Recognition of a hydrophobic site on a Haemophilus regulator

A site built from greasy side chains and exposed backbone poses two chemical problems at once. A binder must fit the nonpolar surface closely enough to displace water, and it must offer partners to any polar groups that it buries along the way. A putative transcriptional regulator from Haemophilus presented such a site, spread over helices, strands and loops, to a minibinder of 64 residues with two helices. All structures and effects described here came from computational prediction, and real binding may differ.

The target sequence, possibly one domain of the protein, was: MPVTLGAIVLYLADVLDLPIYPVNFPTQLILRAEVRDEVAFIDPWDGTYISQEKLQQLYEGAFGFGMQIQPEELDRADLSLLYSRFEQLAKNALIREEHNDMAYHYIKNLMITDAENPYHIRDRGLVLAQMGAYPSALKDLEFFVEHCPKDPTAAFIHTQLLELKGEINKDTFPLH

The starting binder sequence was: DEFSYFYKFFIKMRKSAPKFRKLLKEYPPSDDPEAFKKVLRALFNAIRKAIREFEEEVKEEEKR

Folding the sequences together gives this model.
Amino acid sequence: MPVTLGAIVLYLADVLDLPIYPVNFPTQLILRAEVRDEVAFIDPWDGTYISQEKLQQLYEGAFGFGMQIQPEELDRADLSLLYSRFEQLAKNALIREEHNDMAYHYIKNLMITDAENPYHIRDRGLVLAQMGAYPSALKDLEFFVEHCPKDPTAAFIHTQLLELKGEINKDTFPLH
Amino acid sequence: DEFSYFYKFFIKMRKSAPKFRKLLKEYPPSDDPEAFKKVLRALFNAIRKAIREFEEEVKEEEKR
């Protein structure tokens, strides 16, 4: 599970202000430490340093003998993109499996440092709808479509809004 | 249910941040590369310990 352990390390490094970053290496997840003016590469399996010779061997194994690592392939990868990818996978799985208490708690934790992120608010609204909290769900989903009207999910969210308004009307105004 | 496990573990790790911050006071992430190796070893060991403790907590909840 090197991707999972590497993601945990990167998350903790960000929280703890450690200079550890993901690397845009084409064969596998590698970590990069920047200590003083020196760069060290770290194996996400066990935290050991990876020599330049070992990195070159991995590269040639994937691309052929004599192929040279490009400078940009050892640069920092975008931490926010990697972080967002793992967060999105976790959120989607919890919502799909209707683990609503866990999903709500997870989204709330993400919002501590990013409270006005419309995608977090959208996901919170979807979870609230699954929990039957229709007025709160409506508020969150309306916020999303107002702030992200061109997002690919906006059409789906509009459908959800219509359904929520129907549910609220049933509870508030009898249709007999 | 791999992502439910991952979510619960992430919450445990976030709540444990003060313990890791205390560890960094004992092994400060200095500008010395050899000292930084000790920080990495301590961090990885602490993560593995947290994983084991979390797995034990899950097993105890399943008995109920």

Each mutant was compared with the parent sequence, meaning the best design up to that point.

The mutation I47L, in the binder's second helix, left predicted affinity about the same. Isoleucine had reached target L5, I8, V9 and L12, whereas leucine kept only L5. The shorter contact list carried no evident cost, and the parent sequence was retained.

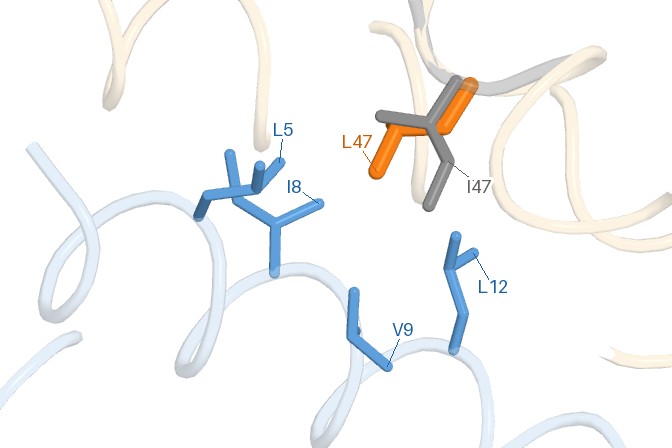
I47L beside target L5, I8, V9 and L12, with the old side chain gray, the new one orange and target residues blue. Only one of the repeated predictions is pictured each time, with dashes for its possible hydrogen bonds; some don't hold up in repeat predictions, and the text doesn't count them.

Combining M13W, R21L and I47W gave a predicted loss, and the mutant could not be placed reliably on the target. Binder M13 and I47 had shared target L12, while binder R21 had hydrogen-bonded to the backbone of target V15. The tryptophans may have crowded this surface, and leucine could not supply that bond, but the effects were inseparable.

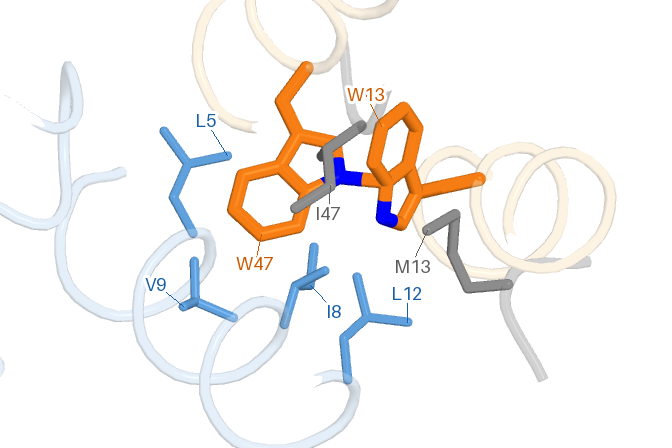
I47W and M13W with target L5, I8, V9 and L12.

The mutant carrying F20E, D31P and R48K was expected to be a weaker binder. It too lacked a dependable model of the complex. Glutamate put a charge where phenylalanine had covered target L12 and L16, a plausible penalty. The other mutations altered residues that had hydrogen-bonded to target R36 and W45, so the cause remained uncertain.

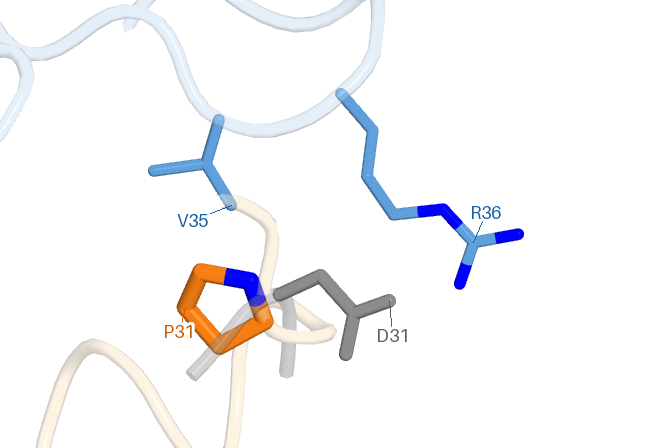
D31P with target V35 and R36.

S4W, in the first helix, made no appreciable difference to predicted affinity. Serine had touched target M102, and tryptophan added L94, E97 and H99. Covering more of this outlying patch apparently earned little, and the mutation was dropped.

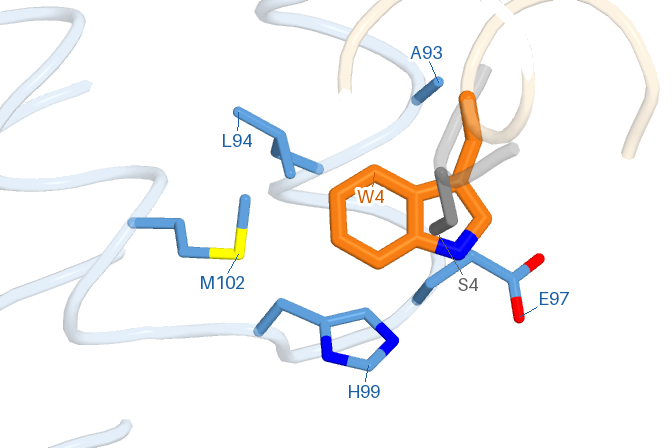
S4W with target A93, L94, E97, H99 and M102.

With P33L, early in the second helix, came a predicted gain. Proline had only grazed target V35, E38 and Y49. Leucine settled against these and against V39 and A40, while its backbone formed hydrogen bonds with target E38 and Y49. Unlike proline, leucine has a backbone NH to donate, so the mutation probably improved both polar pairing and nonpolar fit. Although binder F10, P29 and D31 lost contacts, this mutant became the parent sequence.

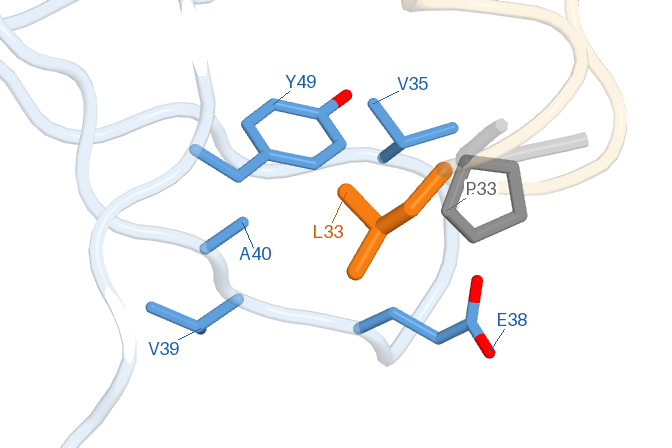
P33L with target V35, E38, V39, A40 and Y49.

Predicted affinity was essentially unchanged by R48K alone. Arginine in the second helix had hydrogen-bonded to the backbone of target W45, and lysine found no lasting partner, although binder F10 regained target Y11. The bond seemed dispensable, which made R48K an unlikely cause of the earlier loss. The parent sequence kept arginine.

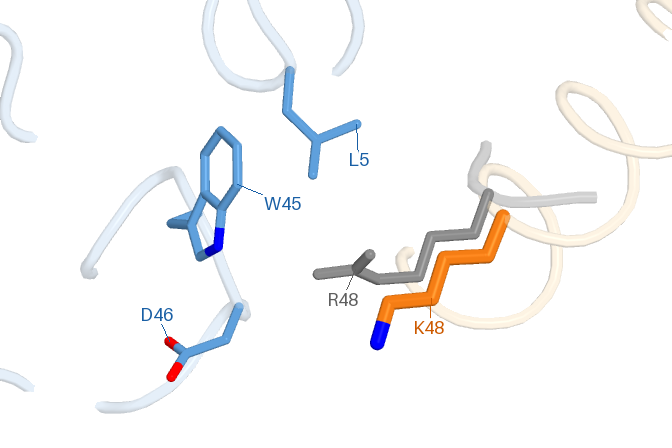
R48K with target L5, W45 and D46.

R14H, F44Y and I51Y together produced a large predicted gain. In the first helix, histidine hydrogen-bonded to target Y11, which arginine had merely brushed in this parent. In the second, Y44 kept the phenylalanine's contacts with target L5, V9, P44, D46 and G47, added W45, and hydrogen-bonded to the backbone of P44. Tyrosine suited the spot chemically, offering a ring to the nonpolar side chains and a hydroxyl to the loop. Binder Y51 reached target M1, and binder F10 and M13 gained target I8. No mutation could be credited individually, and all three entered the parent sequence.

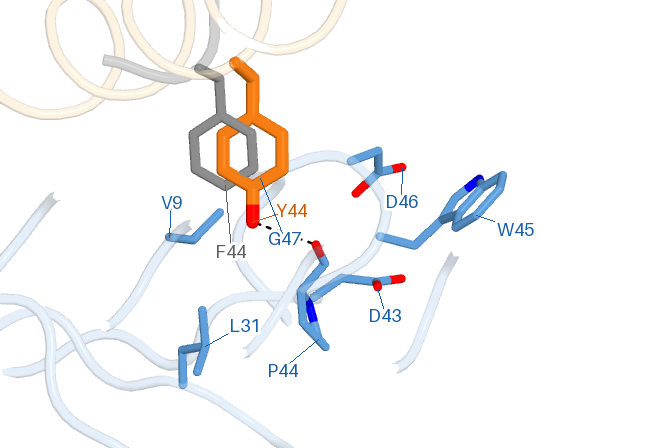
F44Y with target V9, L31 and the loop from D43 to G47.

P29A, in the loop between the binder's helices, was predicted to be neutral. Neither proline nor alanine held a persistent contact with the target, and the mutation was not kept.

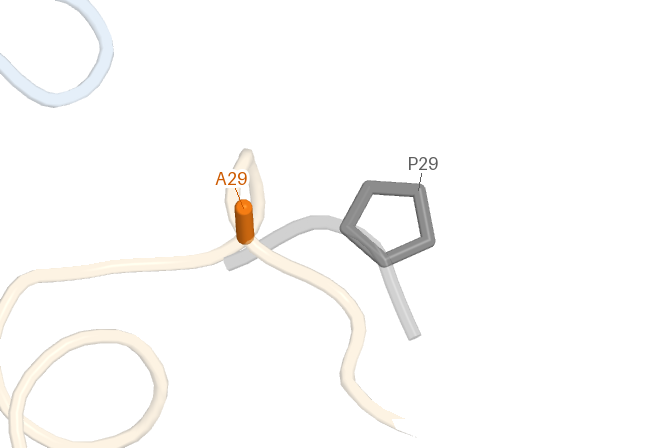
P29A, with the old binder laid onto the new pose and no target residue close enough to be drawn.

Next door, S30R lowered predicted affinity. Serine had lain lightly against target V35 and R36, whereas arginine met P19 and hydrogen-bonded to the backbone of D17. Binder F10 meanwhile lost target I8. The new contacts may have come at the expense of the fit elsewhere.

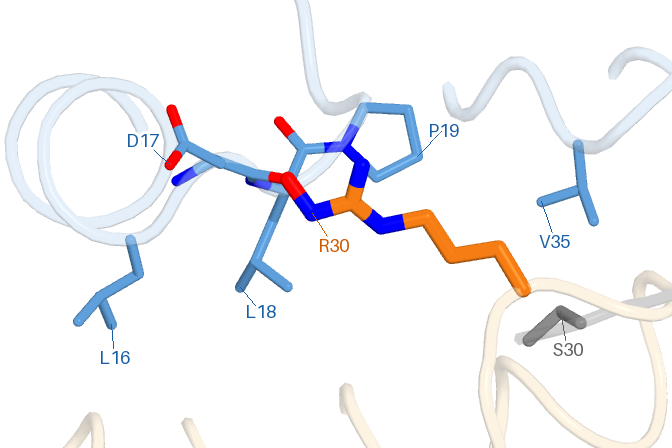
S30R with target L16, D17, L18, P19 and V35.

A large predicted loss followed from F3M, F6Y and F36L. Methionine scarcely reached target L89, where phenylalanine had rested. Binder Y6 kept target T4 but gave up I8 and F86, and binder L36 kept target P19 and V35 but gave up I20 and A33. Nonpolar coverage thus thinned along both helices, and the salt bridge from binder D31 to target R36 also disappeared.

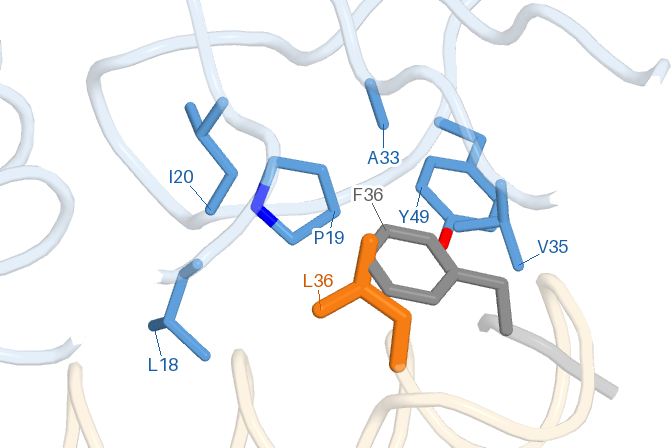
F36L with target L18, P19, I20, A33, V35 and Y49.

F6Y by itself was expected to make a weaker binder. Phenylalanine had sat among target T4, I8 and F86, but tyrosine touched P2 instead. A hydroxyl is costly to bury without a partner, which may explain why the ring left its place. This mutation could account for part of the preceding loss.

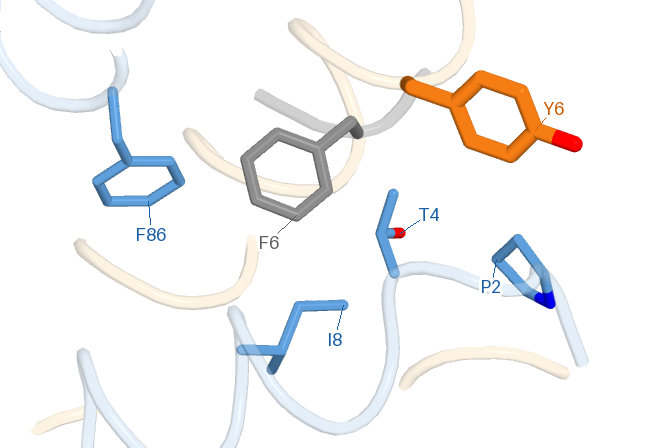
F6Y with target P2, T4, I8 and F86.

For L43V, Y44T and Y51V, predicted affinity was far lower, and no trustworthy binding arrangement emerged. All three shortened side chains on the second helix. Binder L43 had made only glancing contacts and Y51 had met target M1, so removing the extensively engaged Y44 ring was the likeliest cause, though it was not tested alone.

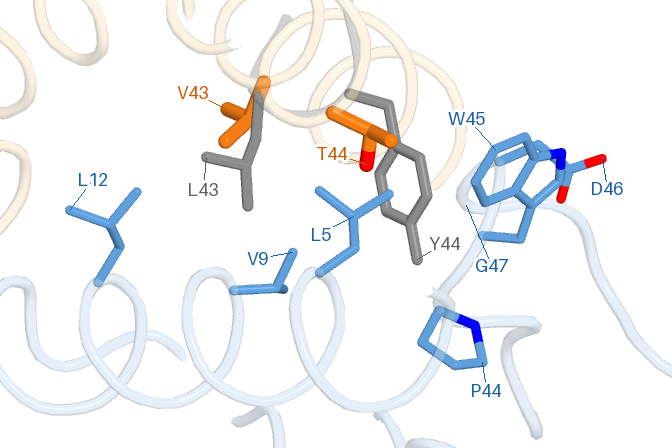
Y44T and L43V with target L5, V9, L12 and the loop from P44 to G47.

The combination of D1F, F6Y and Y7F brought a large predicted loss. Binder position 1 stayed free of the target, and F7 gained target A93 where tyrosine had no regular partner. Binder Y6 again missed target I8 and F86, lying against P2 and V3. The loss exceeded that of F6Y alone, for reasons the contacts did not reveal.

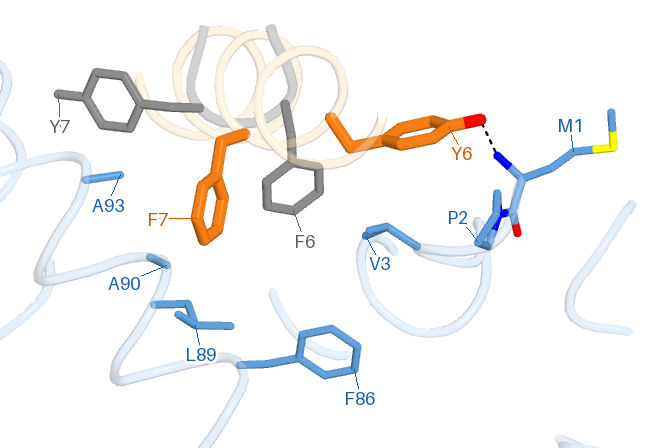
F6Y and Y7F with target M1, P2, V3, F86, L89, A90 and A93.

The L24Q mutant was expected to be a much weaker binder. Leucine, late in the first helix, had covered target L18. Glutamine moved to target L16 and hydrogen-bonded to its backbone, while binder R21 lost its nonpolar contact with that residue and binder F10 lost target I8. A polar amide was apparently a poor exchange for leucine here, even with a hydrogen bond.

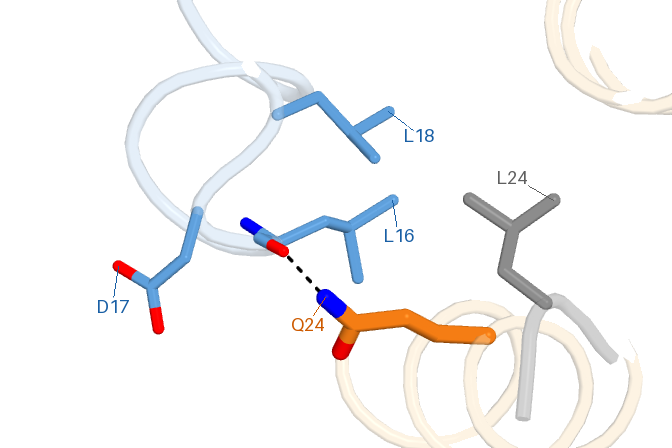
L24Q with target L16, D17 and L18, the old binder laid onto the new pose.

Predicted affinity fell sharply with F20I, R21L and K37I, and the binder's placement became uncertain. The mutations removed the ring over target L12 and L16, the hydrogen bond to target V15, and the lysine lying along target Y49. Every replacement was hydrophobic, suggesting that greasiness could not stand in for shape and polar pairing. R21L had now appeared in two predicted losses, but never alone.

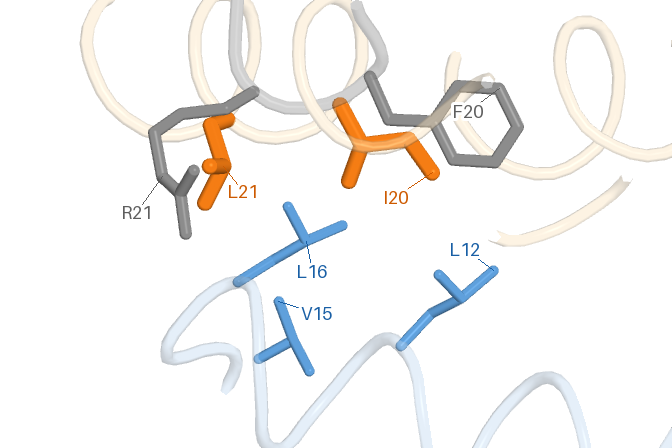
R21L and F20I with target L12, V15 and L16, the mutant laid onto the parent's pose.

Y7F, M13Q and F36Y also added up to a large predicted loss. The binder shifted, and its previously unengaged position 7 met target A7 and I8. Glutamine abandoned the methionine's contacts with target I8 and L12. Binder Y36, like leucine before it, missed target I20 and A33, and the hydrogen bonds from binder H14 to target Y11 and binder L33 to target E38 were lost. Added polarity at nonpolar contacts was a plausible cause.

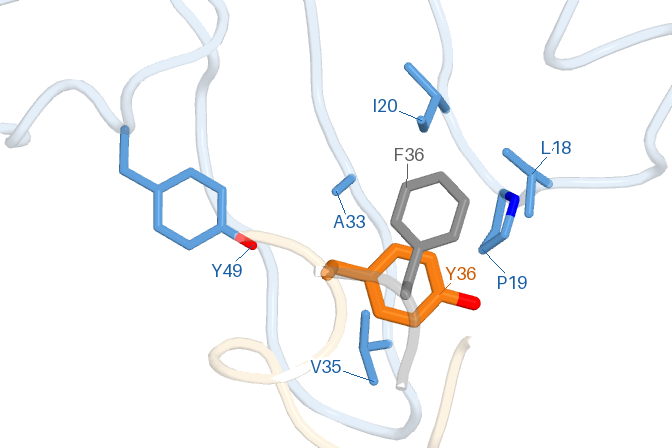
F36Y with target L18, P19, I20, A33, V35 and Y49.

Enlarging a first-helix ring through F10W led to lower predicted affinity. Tryptophan kept target I8 and Y11, added A7 and Y106, and hydrogen-bonded to Y106, but it lost the phenylalanine's contact with target F86. The fit against F86 may have mattered more than the added reach.

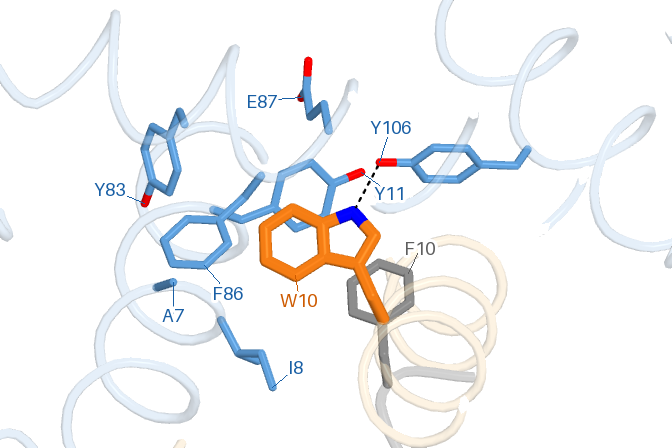
F10W with target A7, I8, Y11, Y83, F86, E87 and Y106.

The loop mutation D31M caused a large predicted loss. Aspartate had formed a salt bridge with target R36, whereas uncharged methionine only skimmed V35 and R36. Binder L33 also lost its backbone bond to target E38, and binder F10 lost target I8. The charge pair probably helped to seat the loop and the start of the second helix.

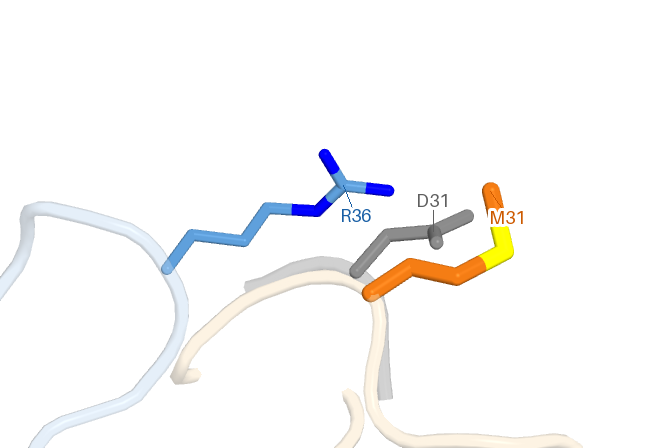
D31M with target R36, the old binder laid onto the new pose.

The best design overall carried R14H, P33L, F44Y and I51Y. Its interface was modelled with confidence, and it was expected to be a much stronger binder than the starting design.

Its sequence was: DEFSYFYKFFIKMHKSAPKFRKLLKEYPPSDDLEAFKKVLRALYNAIRKAYREFEEEVKEEEKR

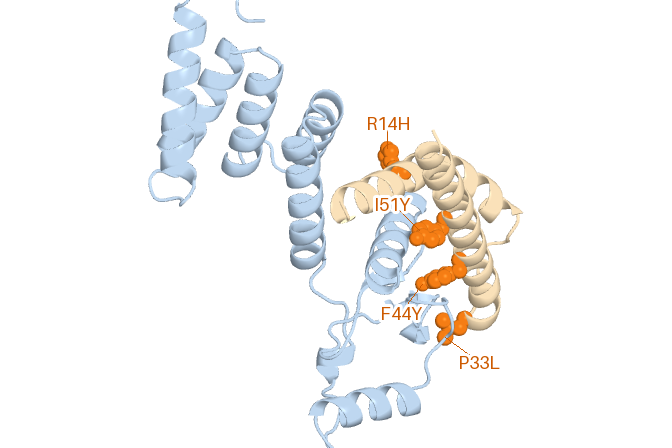
The final complex, with the target pale blue, the binder pale orange and side chains that differ from the start as orange spheres.

For this target, the predictions favored closely fitted nonpolar side chains with a few well-placed polar partners. Single mutations supported phenylalanine at binder positions 6 and 10 against target I8 and F86, leucine at 24 over target L18, aspartate at 31 opposite target R36, and leucine at 33, with its free backbone NH, against the target strand around E38. Combined mutations gave less direct support to binder M13, F20 and F36 on the hydrophobic surface, to binder H14, R21 and Y44 as hydrogen-bonding partners for target Y11, V15 and P44, and to binder Y51 beside target M1.

Binder positions 4, 29, 47 and 48 tolerated the single mutations tried. The predictions disfavored a hydroxyl at binder position 6, a larger ring at 10, a polar amide at 24, arginine at 30 and loss of the charge at 31. An added hydrogen bond tended to accompany a predicted gain only when the nonpolar fit around it was preserved.